# Substitutions in a nanobody directed at a UPF0235 protein

The starting design is a 122-residue nanobody (VHH) modelled against the UPF0235 protein E6K63_04520 from Nitrospirota. Every structure and every effect on binding described here is computed, not measured.

Target: MSRSSVRDSPEGAVLTVQVQPKAARTEYMGTHGDALKFRVAAPPVEGAANEALRSFLAQRFGLSKGAVVVRAGLASRRKQVLLTGVPASLVRDVLPDRPSRSESRGGNRLRDTAV

Starting design: QVQLVESGGGVVQAGGSLRLSCAASGSTNNTLFMAWYRQAPGNVRRLVAAINIQNGRTNYEDSVRGRFTISRDNAENTVSLQMNSLKPEDTAIYYCNVFQQDSSKGKYKRSWGQGTQVTVSS

Numbering is sequential along each chain and follows no antibody scheme. The binder's Phe33 (CDR1) and Phe99 (CDR3) cover a nonpolar patch around target Pro87 and Leu90, while its Tyr108 (CDR3) lies against target Asp8 and Pro87. Target Asp93 takes a hydrogen bond from framework Tyr37 and forms a salt bridge with CDR3 Arg110. In CDR2, Arg57 and Asn59 hydrogen-bond to the backbone of target Leu63 and Arg60, respectively. Framework Arg46 sits near a like charge, target Arg98.

Each trial is built on, and compared with, the baseline, meaning the best design so far.

## CDR2 and the aromatic contacts around target Pro87

Trial 1 makes N52Y in CDR2, and the variant is predicted to lose affinity. Binder Asn52 only grazes target Gly62 and Leu63. Tyrosine offers a much larger surface, but the variant has no reliable placement on the target, so the ring may not fit among these binder neighbours.

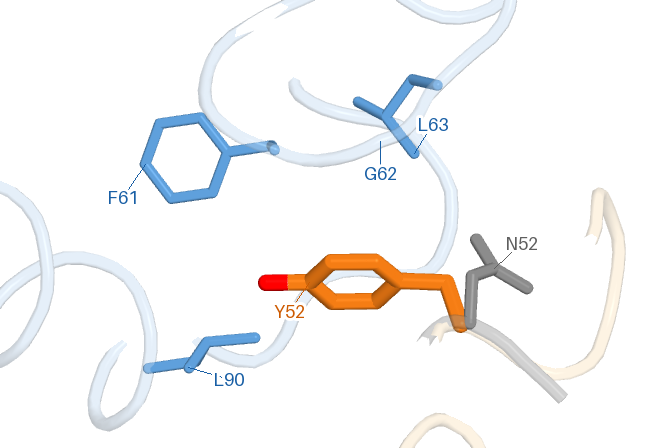
N52Y overlaid on the baseline pose near target Phe61, Gly62, Leu63 and Leu90, with the old side chain gray, the new one orange and the target's residues blue. In every panel, a dashed line is a polar contact in that particular model; only those that persist from model to model count as bonds in the text.

Trial 2 combines Q101I, Y108V and R110H in CDR3, for a computed loss in affinity. Binder Gln101 has no lasting contact to give up. Valine, however, is much shorter than the tyrosine lying on target Asp8 and Pro87, and histidine, usually neutral, is a poor replacement for arginine opposite Asp93. The pose becomes uncertain, and either change could contribute.

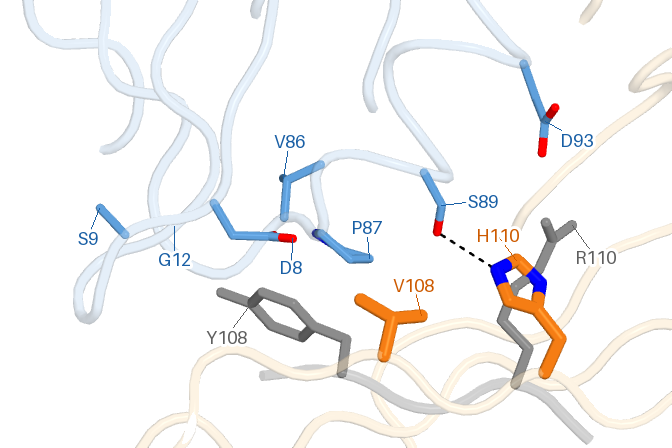
Y108V and R110H beside target Asp8, Pro87, Ser89 and Asp93.

In trial 3, predicted binding after F33W, N52D and F99L is worse than the baseline's. Both phenylalanines on target Pro87 and Leu90 change, one growing and the other losing its ring, while a negative charge arrives beside target Leu63. No dependable pose emerges, and the three effects cannot be separated.

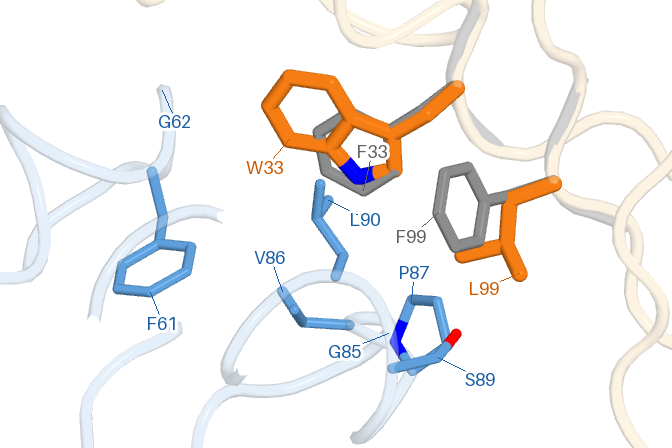
F33W and F99L overlaid on the baseline pose near target Val86, Pro87 and Leu90.

Trial 4 sets N52A with N59W against the baseline, and modelled binding is inferior. Alanine trims a residue that makes little contact. Tryptophan replaces the small amide bonded to the backbone of target Arg60 and may be too bulky there, though the uncertain pose cannot confirm this.

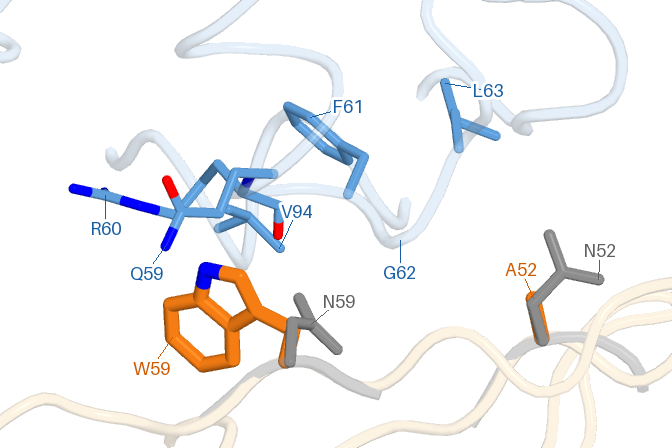
N59W and N52A overlaid on the baseline pose near target Arg60, Phe61, Gly62 and Leu63.

## Binder position 110 and target Asp93

Trial 5 makes R110E, which is expected to lower affinity. The substitution puts a carboxylate where arginine pairs with target Asp93, and the binder no longer settles in a clear position. Trading attraction for repulsion is the likely cause.

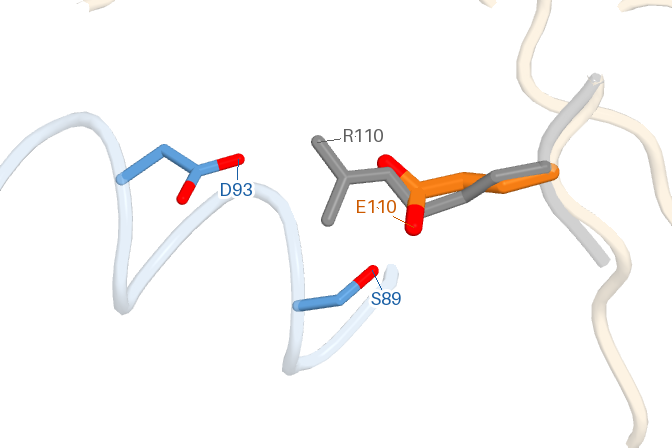
R110E overlaid on the baseline pose beside target Ser89 and Asp93.

Trial 6, R110Q, also registers a predicted loss in affinity. Glutamine can donate hydrogen bonds and would not repel target Asp93, yet the pose is again unresolved. Together, these two single substitutions suggest that the site needs arginine's positive charge, perhaps along with its reach.

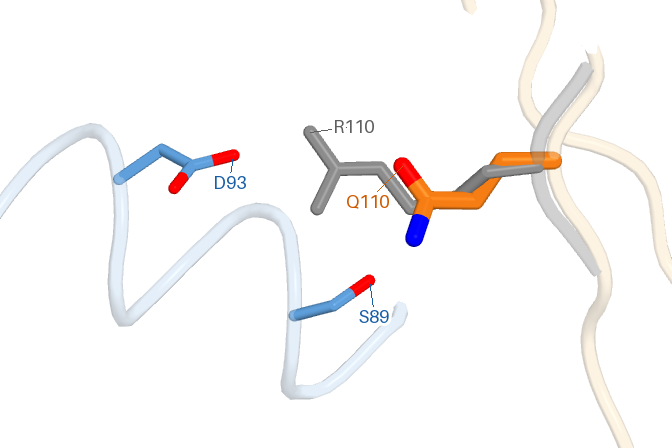
R110Q overlaid on the baseline pose beside target Ser89 and Asp93.

## The edge at target Arg60 and the CDR3 contacts

In trial 7, computed binding after N59Y is worse than the baseline's. The binder gives up the asparagine that rests on target Arg60 and bonds to its backbone, and no trustworthy pose results. This single change supports the inference that a large ring fits poorly at position 59.

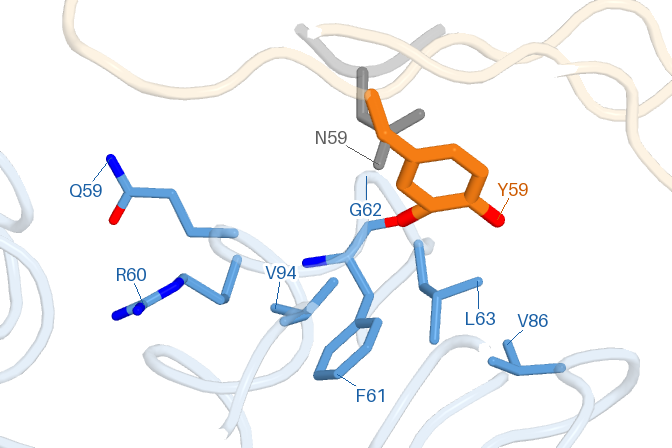
N59Y near target Arg60, Phe61, Gly62 and Val94.

Trial 8 compares F99T plus Y108R with the baseline, and predicted binding is inferior. Both binder rings lie against target Pro87, and Phe99 also reaches Ser89 and Leu90. Threonine offers less nonpolar surface, and arginine brings charge to a largely greasy patch. The placement is uncertain, and any benefit from pairing arginine with target Asp8 is not evident.

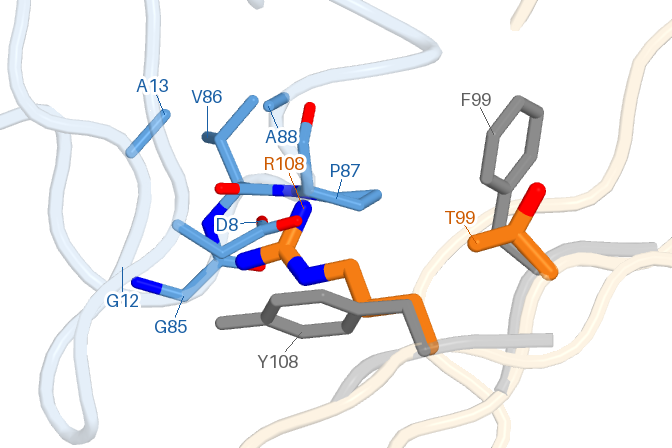
Y108R and F99T overlaid on the baseline pose near target Asp8, Val86 and Pro87.

Trial 9 makes R57W, T58D and R110L, and the variant is expected to lose affinity. It replaces binder Arg57, which contacts target Gly62 and Leu63, adds an acid at the lightly engaged position 58, and removes the salt bridge to Asp93. No clear pose is found. Given the earlier results at 110, the missing salt bridge could be explanation enough.

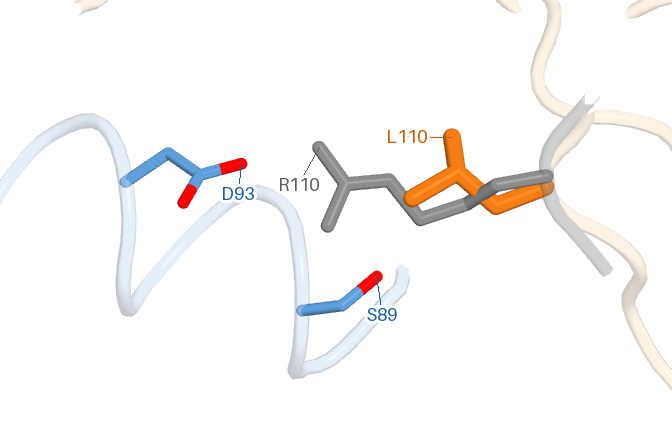
R110L overlaid on the baseline pose beside target Ser89 and Asp93.

Trial 10 pairs N55T with N59R, for a computed loss in affinity. Binder Asn55 only brushes target Gly62. Arginine at 59 would put a long, positive side chain beside target Arg60, so crowding or repulsion is plausible, although the pose is too uncertain to show either.

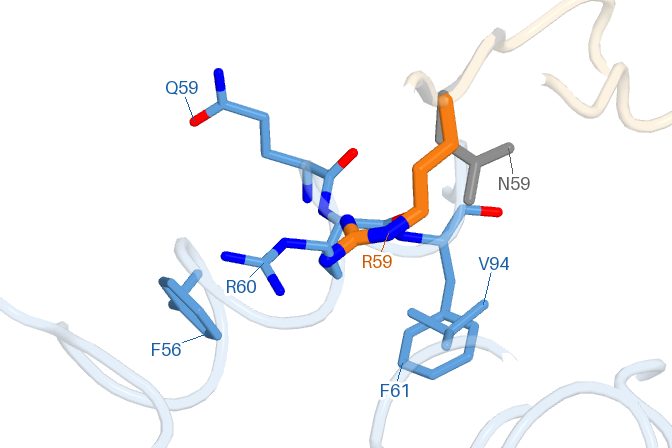
N59R overlaid on the baseline pose near target Arg60, Phe61 and Val94.

## CDR1 and CDR2 between target Leu63 and Pro87

In trial 11, predicted binding after F33I, N52Y and T58G is far better than the baseline's. The pose shifts. Binder Tyr52 lies against target Leu63 and hydrogen-bonds to the backbone of Phe61. Ile33 keeps only Pro87 of the phenylalanine's partners, and Gly58 has no persistent contact. Binder Arg57 moves its backbone hydrogen bond from target Leu63 to Gly62, and Tyr108 gains one to the backbone of target Ser9.

Since N52Y alone is unfavorable in trial 1, its effect depends on context. A smaller residue at 33 may make room for the ring, or glycine may let CDR2 adjust. All three substitutions enter the baseline.

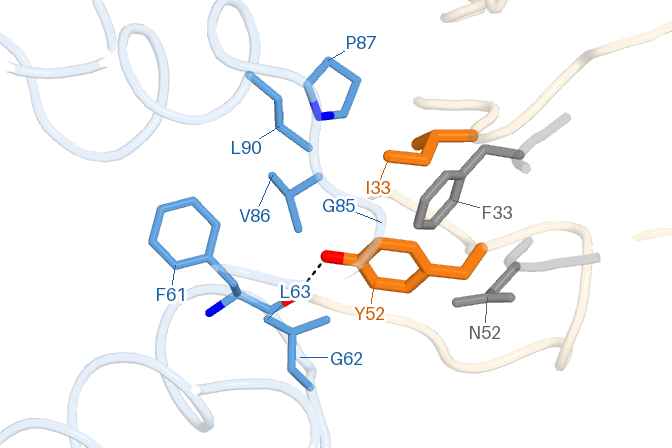
F33I and N52Y among target Phe61, Leu63, Val86, Pro87 and Leu90.

Trial 12 sets L32I, I33H and R110L against this new baseline, and modelled binding is far inferior. Binder Leu32 has only a glancing contact with target Pro87, but histidine makes the neighbouring contact with that proline more polar, and leucine cannot pair with Asp93. The pose loses definition, with no one substitution shown to be responsible.

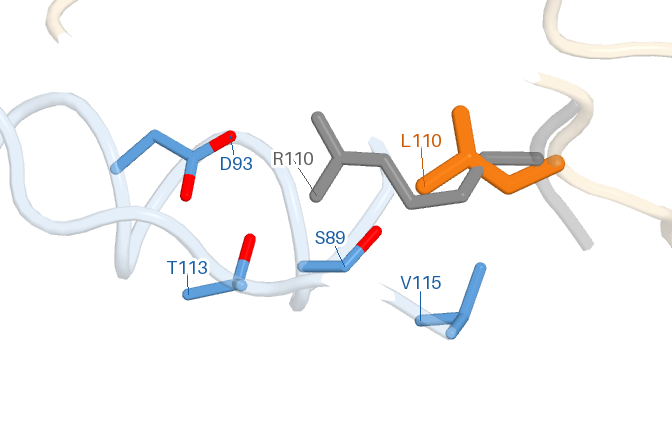
R110L overlaid on the baseline pose near target Ser89 and Asp93.

## CDR3 beside target Pro10 and Pro87

Trial 13 makes S104V and Y108W, and the variant is predicted to gain affinity. Binder position 104 has no lasting contact before or after. Trp108 stays on target Pro87 but gives up the tyrosine's contacts with Asp8 and Ser9. The pose shifts again, bringing binder Ile33 and framework Leu47 onto target Leu90, while Arg57 loses its bond to Gly62. Better nonpolar packing may outweigh the lost hydrogen bonds, though tryptophan is not tested alone. Both substitutions are carried forward.

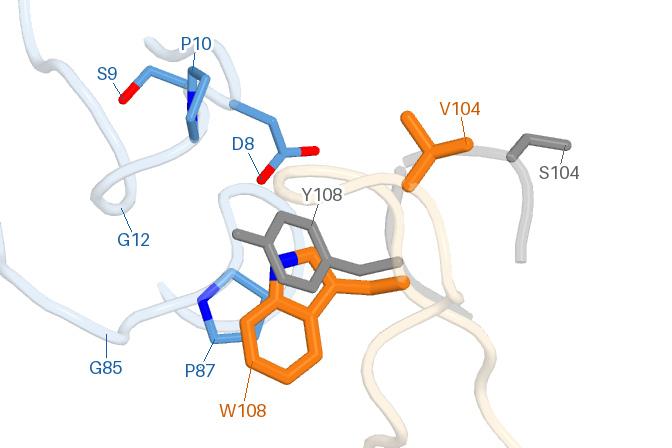
Y108W and S104V near target Asp8, Ser9, Pro10 and Pro87.

Trial 14, G58A with K105S, shows essentially no change in computed affinity. Alanine skims target Gly62 just as glycine does in the current pose. Serine drops binder Lys105's contact with target Pro10, and framework Asp62 loses its contacts with target Gly106 and Gly107. These interactions appear to be minor. The baseline stays as it is.

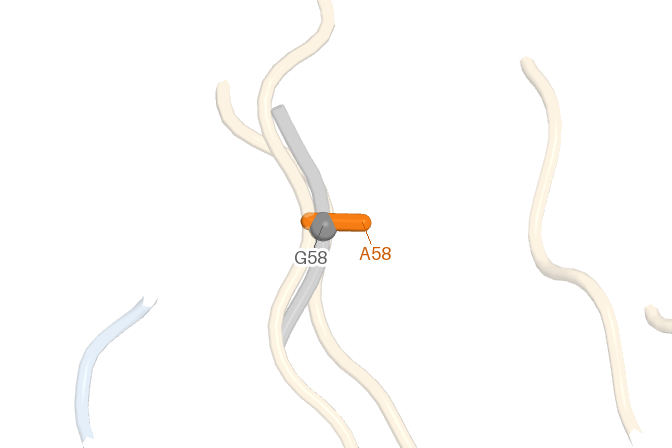
G58A, with no target residue close enough to be drawn.

In trial 15, predicted binding after K105L and W108R is far worse than the baseline's. Leucine replaces the lysine on target Pro10, arginine replaces the indole on Pro87, and the binder has no reliable placement. Because Lys105 seems dispensable in trial 14, the lost ring is the stronger suspect, although leucine could carry a cost of its own.

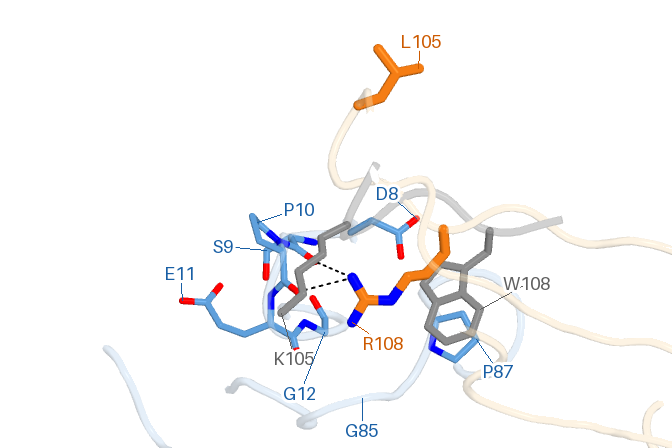
W108R and K105L near target Asp8, Pro10 and Pro87.

## CDR2 against target Phe61

Trial 16 compares N59P with the baseline, and modelled binding is superior. In the current pose, binder Asn59 bonds to the backbone of target Arg60 and touches Phe61. Proline gives up the bond, keeps Phe61 and adds target Val94. Elsewhere, binder Arg46 loses a salt bridge with target Glu103, and binder Asp62 leaves Gly106 and Gly107.

A compact, nonpolar ring seems to suit this spot, and proline may also stiffen the binder's backbone. That fits the poorer predictions with large residues at 59, though those come from the starting design. N59P joins the baseline.

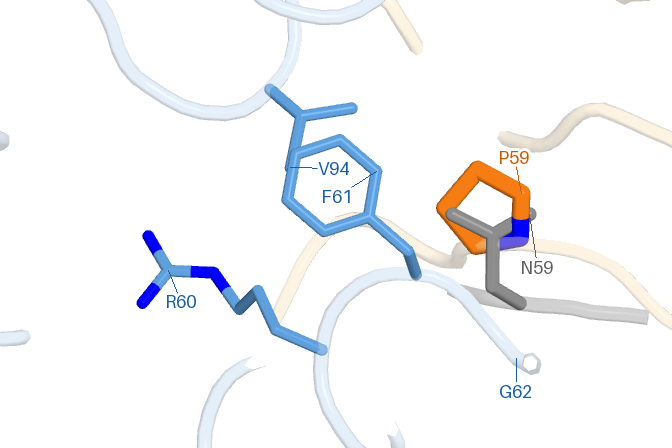
N59P beside target Arg60, Phe61, Gly62 and Val94.

Trial 17 makes Y52F, and the variant is expected to keep the baseline's affinity. Removing the hydroxyl ends the hydrogen bond to the backbone of target Phe61, but the ring stays on Leu63 and Val86 and now also meets Leu90. Either the bond adds little or the extra packing offsets it. The baseline retains Tyr52.

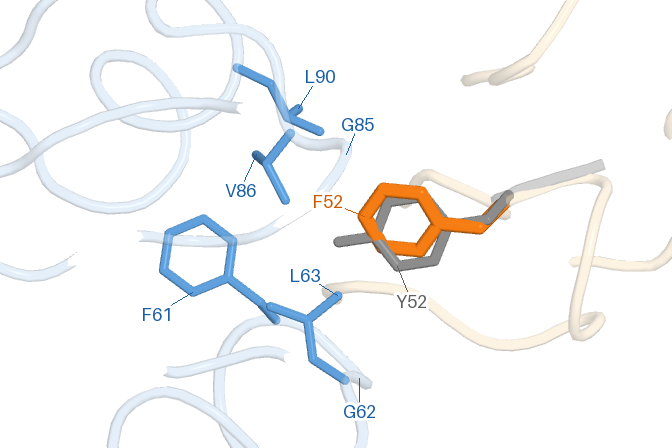
Y52F among target Phe61, Leu63, Val86 and Leu90.

## What the target asks of a binder

The best design is that of trial 16, carrying F33I, N52Y, T58G, N59P, S104V and Y108W. Its predicted binding is far better than the starting design's, and its interface is modelled with confidence.

Final design: QVQLVESGGGVVQAGGSLRLSCAASGSTNNTLIMAWYRQAPGNVRRLVAAIYIQNGRGPYEDSVRGRFTISRDNAENTVSLQMNSLKPEDTAIYYCNVFQQDSVKGKWKRSWGQGTQVTVSS

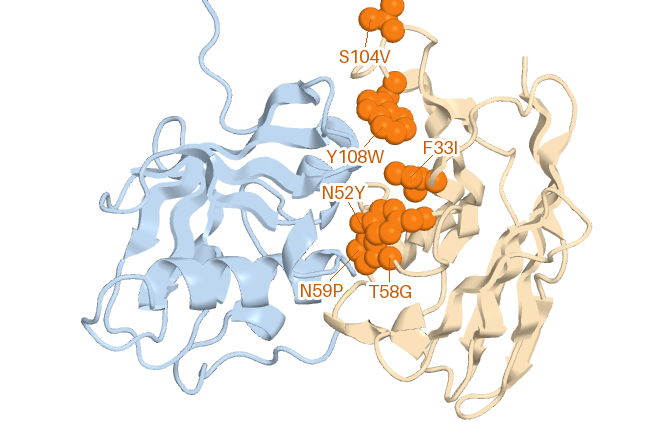
The whole final complex, with the target pale blue, the binder pale orange and the side chains that differ from the start shown as orange spheres.

The predictions favor nonpolar cover over target Pro87 and Leu90, supplied by binder Ile33, Leu47, Phe99 and Trp108. Next to that patch, target Leu63 and Val86 take an aromatic ring at binder position 52, either tyrosine or phenylalanine, when it comes with the accompanying changes at 33 and 58. Target Phe61 and Val94 suit a compact proline at 59.

The main polar anchor is target Asp93, where the predictions favor keeping the salt bridge from binder Arg110, with Tyr37 hydrogen-bonding alongside. Binder positions 58 and 105 look more forgiving, accepting alanine and serine together. Binder Asp62 remains close to the like charge of target Glu103, a possible weakness that no trial addresses.

The predictions argue against neutral or acidic residues at 110 and, at least in the starting design, bulky ones at 59. Variants that remove the rings at 99 or 108, or put histidine at 33, also fare worse, though each carries other substitutions too.